The target is the mercuric resistance operon regulatory protein from Cyanobacteriota, possibly a single domain of it: MAVATRLRIGEVSKRTSIAVGALRYYESLGLLQSERGDNGYRYYPEEAVQQVQFIKKAQALGFSLEDIHEVLNVHRQGDVPCEFVQSLLQEKIEQLEAQIQKMTAFKVELEDYQDRWATRQPRPQPGDICPLISTVTL

The starting design is a 70-residue minibinder: NNDSPEERAIKQKIRDIIDEEEDILVKKMLKIKREIKKAGGANAKEKDDALDKLMLASFNVLQEISNSLD

Predicted complex (target, then binder):
Amino acid sequence: MAVATRLRIGEVSKRTSIAVGALRYYESLGLLQSERGDNGYRYYPEEAVQQVQFIKKAQALGFSLEDIHEVLNVHRQGDVPCEFVQSLLQEKIEQLEAQIQKMTAFKVELEDYQDRWATRQPRPQPGDICPLISTVTL
Amino acid sequence: NNDSPEERAIKQKIRDIIDEEEDILVKKMLKIKREIKKAGGANAKEKDDALDKLMLASFNVLQEISNSLD
Repeated sequence: MAVATRLRIGEVSKRTSIAVGALRYYESLGLLQSERGDNGYRYYPEEAVQQVQFIKKAQALGFSLEDIHEVLNVHRQGDVPCEFVQSLLQEKIEQLEAQIQKMTAFKVELEDYQDRWATRQPRPQPGDICPLISTVTL
Repeated sequence: NNDSPEERAIKQKIRDIIDEEEDILVKKMLKIKREIKKAGGANAKEKDDALDKLMLASFNVLQEISNSLD
């Protein structure tokens, strides 16, 4: 068997345009695996470049690192079937719909505060601290 | 590169400090992620995702500093 190419973390960083610290973080989360050499440095197989490019692209599409971890785990156990990918996309669409509803509800809440403020409170004097700020919890 | 031996030594000390700060940052953030997971709650996934984004942004800044030494 030919000797497998081993890459230092700096070389992976250069090939993927991902910060060295981010690569360490991916490893700490279980998204990448490295070996330690005798000198203590991290070494990666050449396939790590493709894995990092996948992580980078999936993050750009809005997937969390947790979602990406699940995809990589299924891939390591075998092929990633189209149905699995479609299921993740459907889950993401449902999450976005829930976020839109949540944000819409928050917008309505702010509009309600604004209306109650305009009809209930006397106009603030210059230099006064806005009473709405004092009612927001830390 | 025309750096003097002392310039090279100073740059290497700075790189070592950056490496150590990255290790510390990873360890601190892993502790915080564990606490978020243990506590649970409705916003746990959103907080975890926000921490990941903050970590990646922080590493980009540290990488820019490291690159400026080259």

The site is mostly helical. One stretch of the target supplies S13, the small or nonpolar A19, V20, G21 and A22, and then R24, Y25, Y26, S28 and L29. Another supplies Q59, S64, L65 and the acidic E66 and D67. All structures and outcomes here are computed predictions, untested by experiment. Each step mutates the incumbent, the best design so far. At first this is the starting design, which cannot be placed reliably on the target.

Step 1 changes F to Y at position 59, in the binder's second helix, where no contacts can yet be assigned. In this variant, predicted binding is weaker than in the incumbent, so F59 stays. The placement remains uncertain, leaving no contacts to explain the cost of the added hydroxyl.

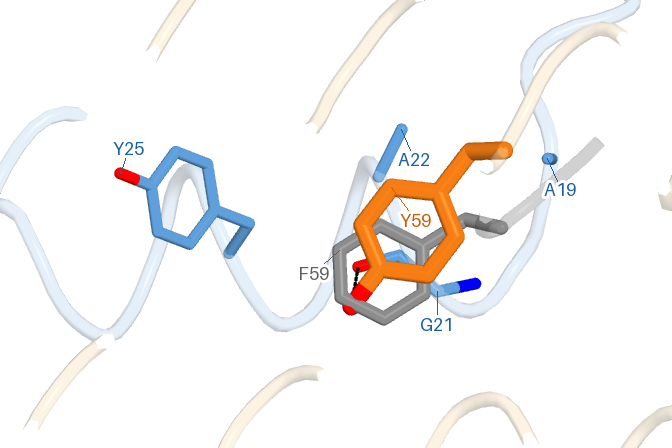
F to Y at position 59, with the old side chain gray, the new one orange, and target A19, G21, A22 and Y25 blue. In every panel, a dashed line is a polar contact in that particular model; the text counts only contacts that most of the models share.

Step 2 changes V to I at position 26, in the first helix, also without assignable contacts. When this mutation is introduced, predicted binding improves greatly, and the variant becomes the incumbent. The binder now has a defined position, with I26 against target R24 and Y25. The extra carbon probably fills space between the arginine's aliphatic stem and the tyrosine ring.

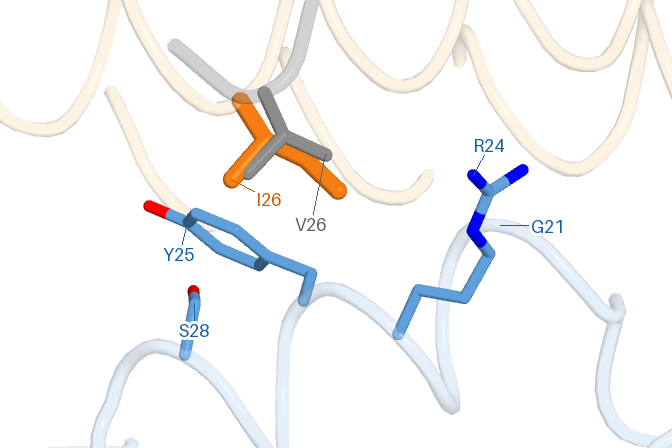
V to I at position 26, with target G21, R24, Y25 and S28.

Step 3 changes F to K at position 59, whose ring now rests on target G21, A22 and Y25. The lysine variant is a far weaker predicted binder and is dropped. It has no dependable placement, plausibly because this nonpolar patch cannot compensate a charge for the water it loses on burial.

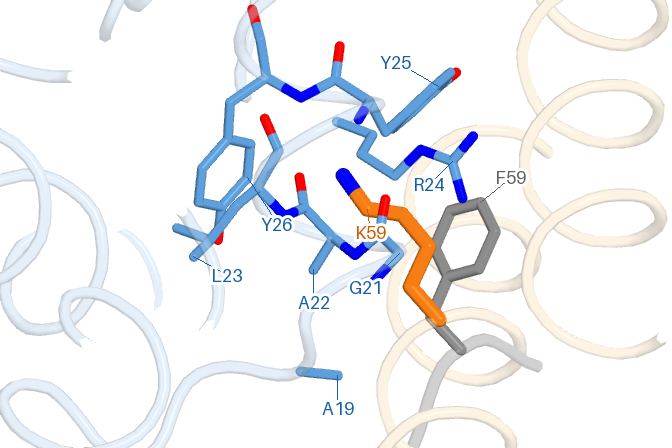
F to K at position 59, overlaid on the incumbent's pose, with target residues including G21, A22 and Y25.

Step 4 changes F to I at position 59, replacing the same ring on target G21, A22 and Y25. With this mutation we see steady binding in the prediction, and F59 stays. Isoleucine covers the same residues. Binder L56 gains contact with target Y25, while binder Q63 loses its hydrogen bond to the backbone of target V20. Nonpolar bulk seems to matter more here than aromaticity.

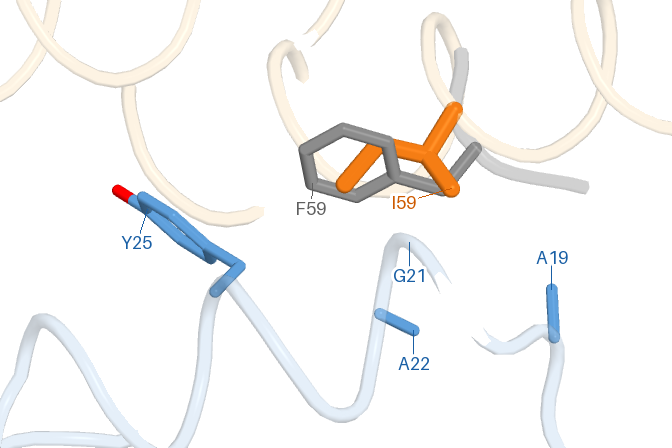
F to I at position 59, with target A19, G21, A22 and Y25.

Step 5 changes E to K at position 35, a first-helix residue with no persistent target contact. With lysine, the binder is expected to bind more tightly, and the mutation is carried forward. K35 also stays off the target, but binder D52 settles against target Y25 as binder E22 leaves target G21. The charge reversal may act indirectly; the contacts do not establish how.

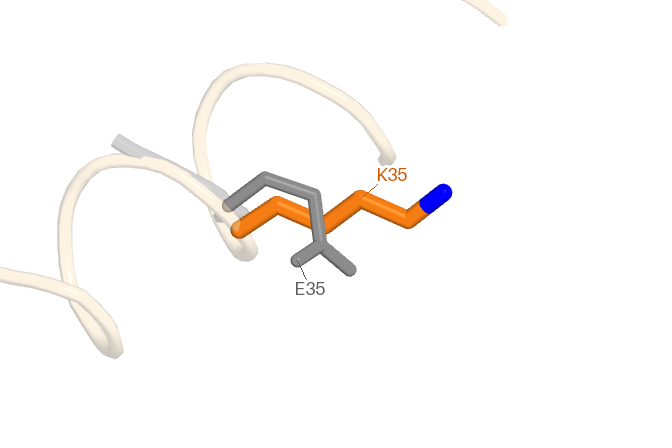
E to K at position 35, with no target residue near enough to draw.

Step 6 changes I to A at position 26, which lies against target R24 and Y25. The modeled complex suggests much looser binding, so I26 stays. Alanine only grazes Y25, and its methyl group probably leaves empty the space that isoleucine fills.

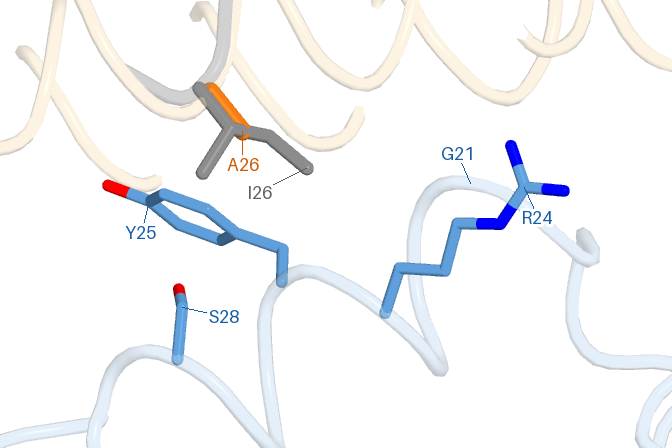
I to A at position 26, with target G21, R24, Y25 and S28.

Step 7 changes I to L at position 26, swapping the side chain on target R24 and Y25 for its isomer. In this variant, predicted binding is weaker, and the incumbent holds. Leucine reaches both residues, though binder E22 loses its salt bridge to R24. Since the volume is unchanged, the position of the branch probably matters to the fit.

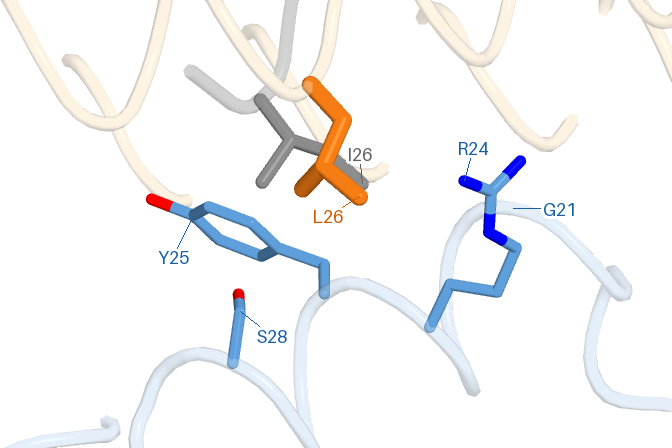
I to L at position 26, with target G21, R24, Y25 and S28.

Step 8 changes F to D at position 59, over target G21, A22 and Y25. When aspartate is introduced, predicted binding is greatly weakened, and F59 stays. D59 touches G21 and hydrogen bonds to the backbone of A22, but no longer meets Y25. That bond apparently cannot repay the lost nonpolar contact and the partial burial of a charge.

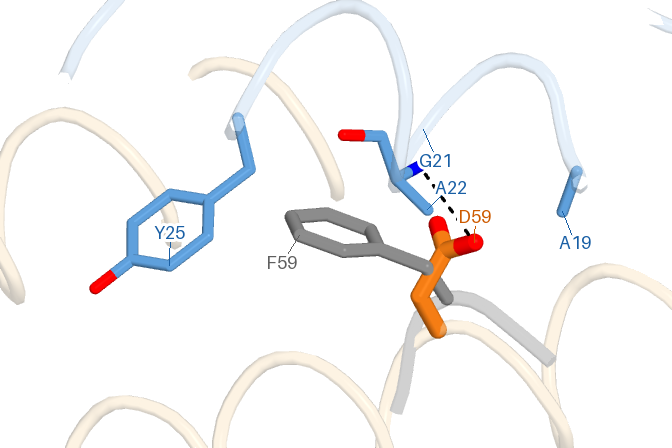
F to D at position 59, with target A19, G21, A22 and Y25.

Step 9 changes L to N at position 56, where the second helix leans on target A22 and Y26. The asparagine variant is a weaker predicted binder and is set aside. N56 only brushes target A22, Y26 and Q59. Binder D52 loses its packing against target Y25, while binder E22 regains target G21. The polar amide likely covers this surface less well than leucine.

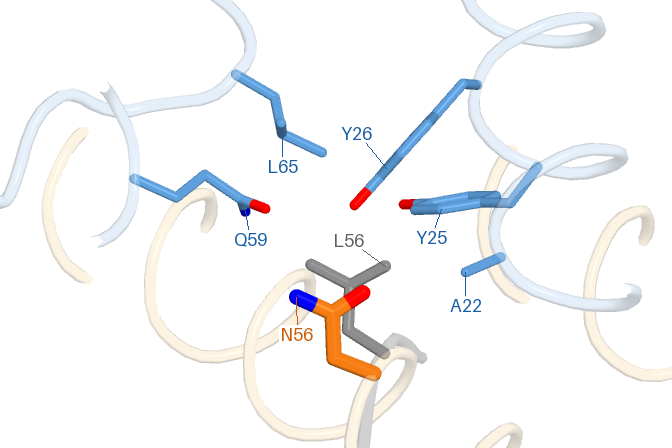
L to N at position 56, with target A22, Y25, Y26, Q59 and L65.

Step 10 changes I to K at position 26, the residue resting on target R24 and Y25. With this mutation we see far looser predicted binding, and I26 stays. The binder can no longer be placed with confidence. Losing a branched hydrophobe and bringing a positive charge near R24 may both contribute.

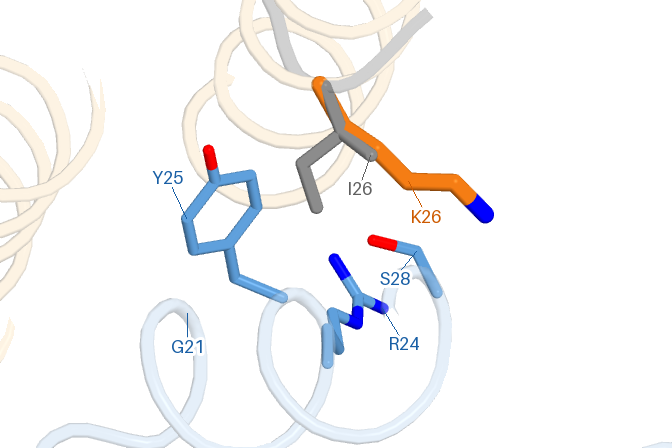
I to K at position 26, overlaid on the incumbent's pose, with target G21, R24, Y25 and S28.

Step 11 changes M to A at position 29, in the first helix, where methionine makes no lasting target contact. With alanine, the binder is expected to bind more tightly, and it becomes the incumbent. A29 sits against target Y25, and binder E22 again meets target G21. The smaller side chain may let the helix approach the tyrosine more closely.

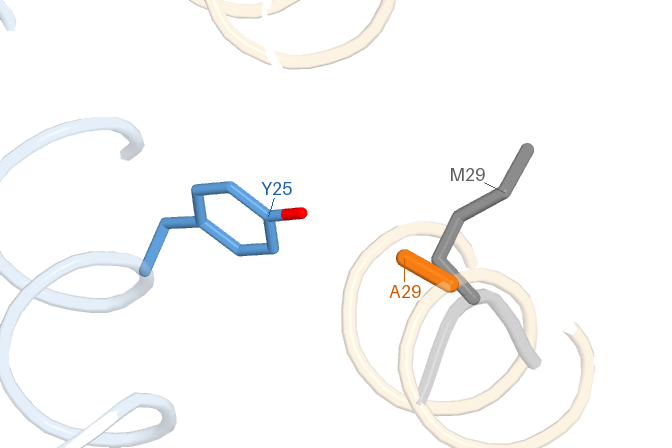
M to A at position 29, with target Y25.

Step 12 changes D to G at position 19, a first-helix residue whose backbone hydrogen bonds to target R24. The modeled complex suggests essentially unchanged binding, and D19 stays. Glycine keeps the bond, which likely explains why the side chain is dispensable.

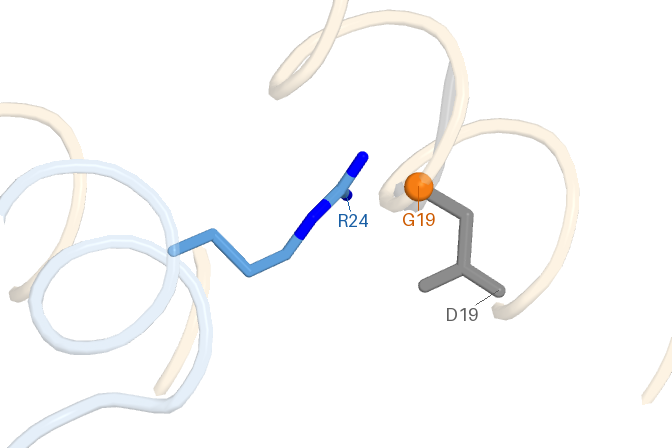
D to G at position 19, with target R24.

Step 13 changes M to Y at position 55, a second-helix residue lying against target Y25. In this variant, predicted binding is about as strong as in the incumbent, which is kept. Y55 only skims target Y25, but binder L56 gains contact with that ring, perhaps making up the difference.

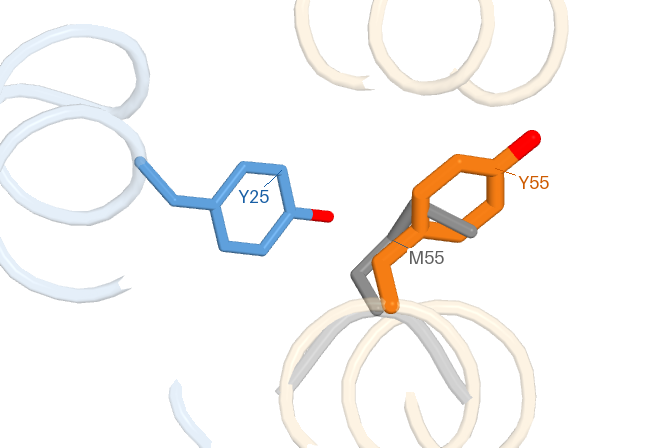
M to Y at position 55, with target Y25.

Step 14 changes R to K at position 8, early in the first helix and without a stable target contact. When lysine is introduced, predicted binding is essentially unchanged, and R8 stays. K8 also lies off the interface and keeps the charge, so the target probably senses little difference.

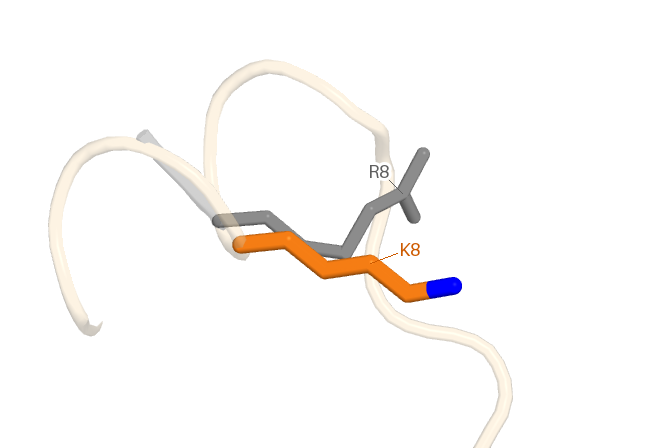
R to K at position 8, with no target residue near enough to draw.

Step 15 changes K to L at position 33, where the first helix touches target L29. The leucine variant is a far weaker predicted binder and is dropped. Pairing leucines might seem favorable, yet no reliable complex emerges. Lysine's reach or charge may matter, but there are no new contacts to show which.

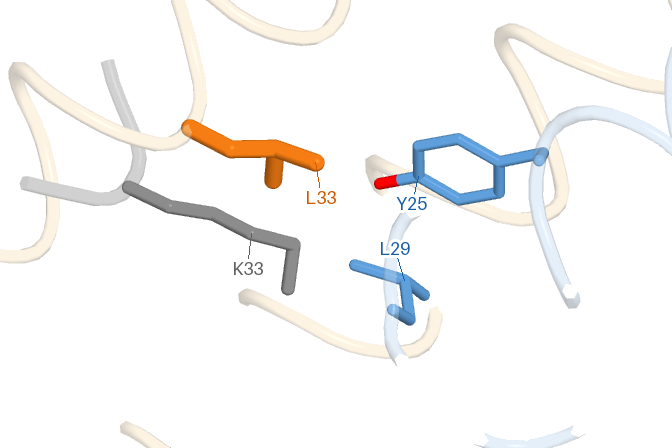
K to L at position 33, overlaid on the incumbent's pose, with target Y25 and L29.

Step 16 changes S to A at position 58, a second-helix residue with no consistent target contact. With this mutation we see steady predicted binding, and S58 stays. Alanine does not engage the target either, and its greater helix propensity brings no evident benefit.

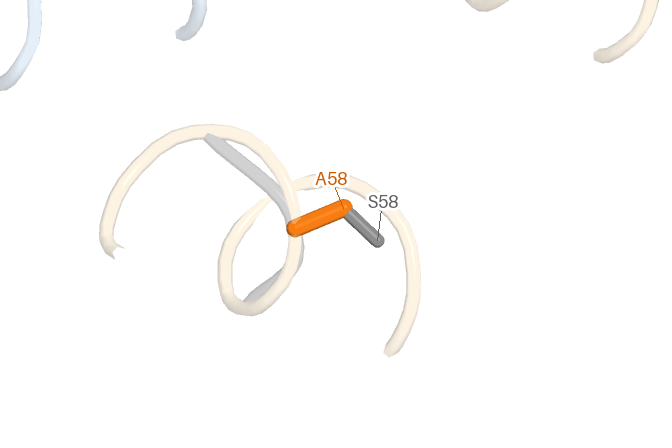
S to A at position 58, with no target residue near enough to draw.

Step 17 changes D to S at position 19, which meets target R24 through its backbone. With serine, the binder is expected to bind about as tightly, and D19 stays. The hydrogen bond persists, again suggesting that the main chain does the work.

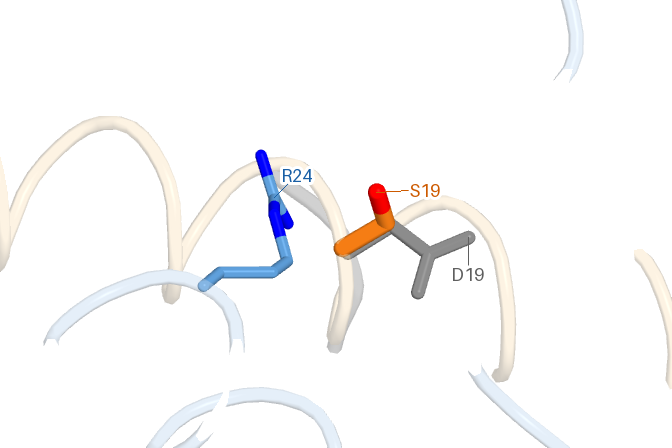
D to S at position 19, with target R24.

Step 18 changes E to D at position 22, a first-helix residue that touches target G21 and forms a salt bridge with target R24. The modeled complex suggests little change in binding, and E22 stays. The shorter acid keeps G21 but loses the bridge, and binder D19 loses its backbone bond to R24. These polar links seem to add little net strength.

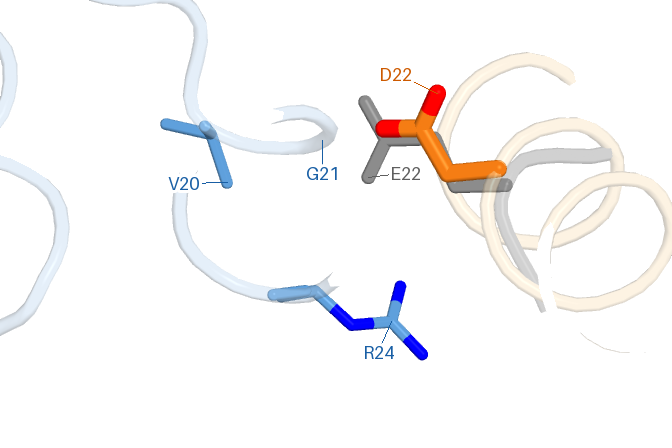
E to D at position 22, with target V20, G21 and R24.

Step 19 changes K to A at position 13, a first-helix residue with no regular hold on the target. In this variant, predicted binding is about as strong as in the incumbent, and K13 stays. Alanine also makes no sustained contact, so this charge appears unimportant to the interface.

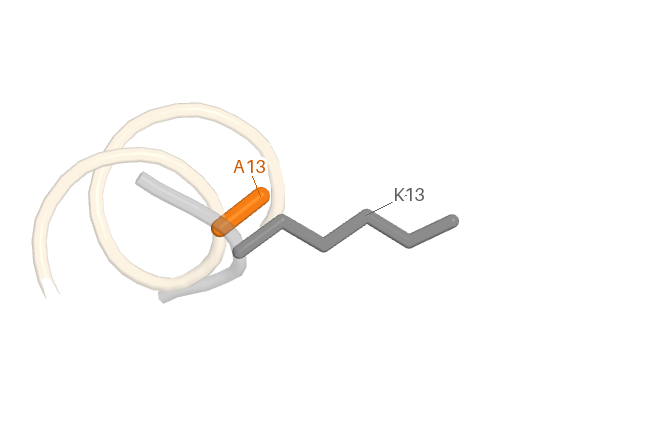
K to A at position 13, with no target residue near enough to draw.

The best design in the series carries V to I at position 26, M to A at position 29 and E to K at position 35. Its interface is confidently modeled, and its predicted binding is far better than that of the starting design.

Its sequence is: NNDSPEERAIKQKIRDIIDEEEDILIKKALKIKRKIKKAGGANAKEKDDALDKLMLASFNVLQEISNSLD

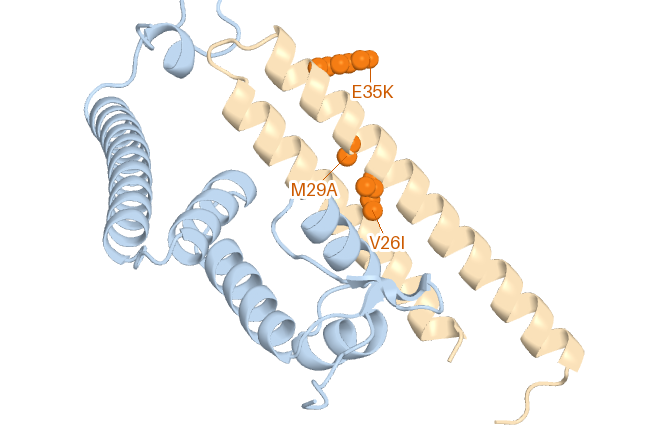
The whole final complex, with the target pale blue, the binder pale orange, and side chains that differ from the start as orange spheres.

The predictions favor a binder that fits closely around target Y25 and covers the neighboring G21, A22 and Y26. On the binder's first helix, that means isoleucine at 26, ahead of leucine and far ahead of valine, alanine or lysine. It also means a small residue at 29 and lysine rather than leucine at 33. Away from the contact surface, lysine is preferred to glutamate at 35. On the second helix, the predictions favor leucine over asparagine at 56 and a large hydrophobe, phenylalanine or isoleucine, at 59.

Polar contacts surround this core, and binder positions 19 and 22 tolerate the substitutions tried, as does the packing residue at 55. In the final model, binder D23 and K45 form salt bridges with target R24 and D67, respectively, while binder D52 and Q63 hydrogen bond to target Y25 and the V20 backbone. Binder D48 sits near the like-charged target E66. None of these latter binder residues is varied, so their contributions remain open. The predictions argue most strongly against a charged residue at 26 or 59, a smaller side chain at 26, and leucine at 33.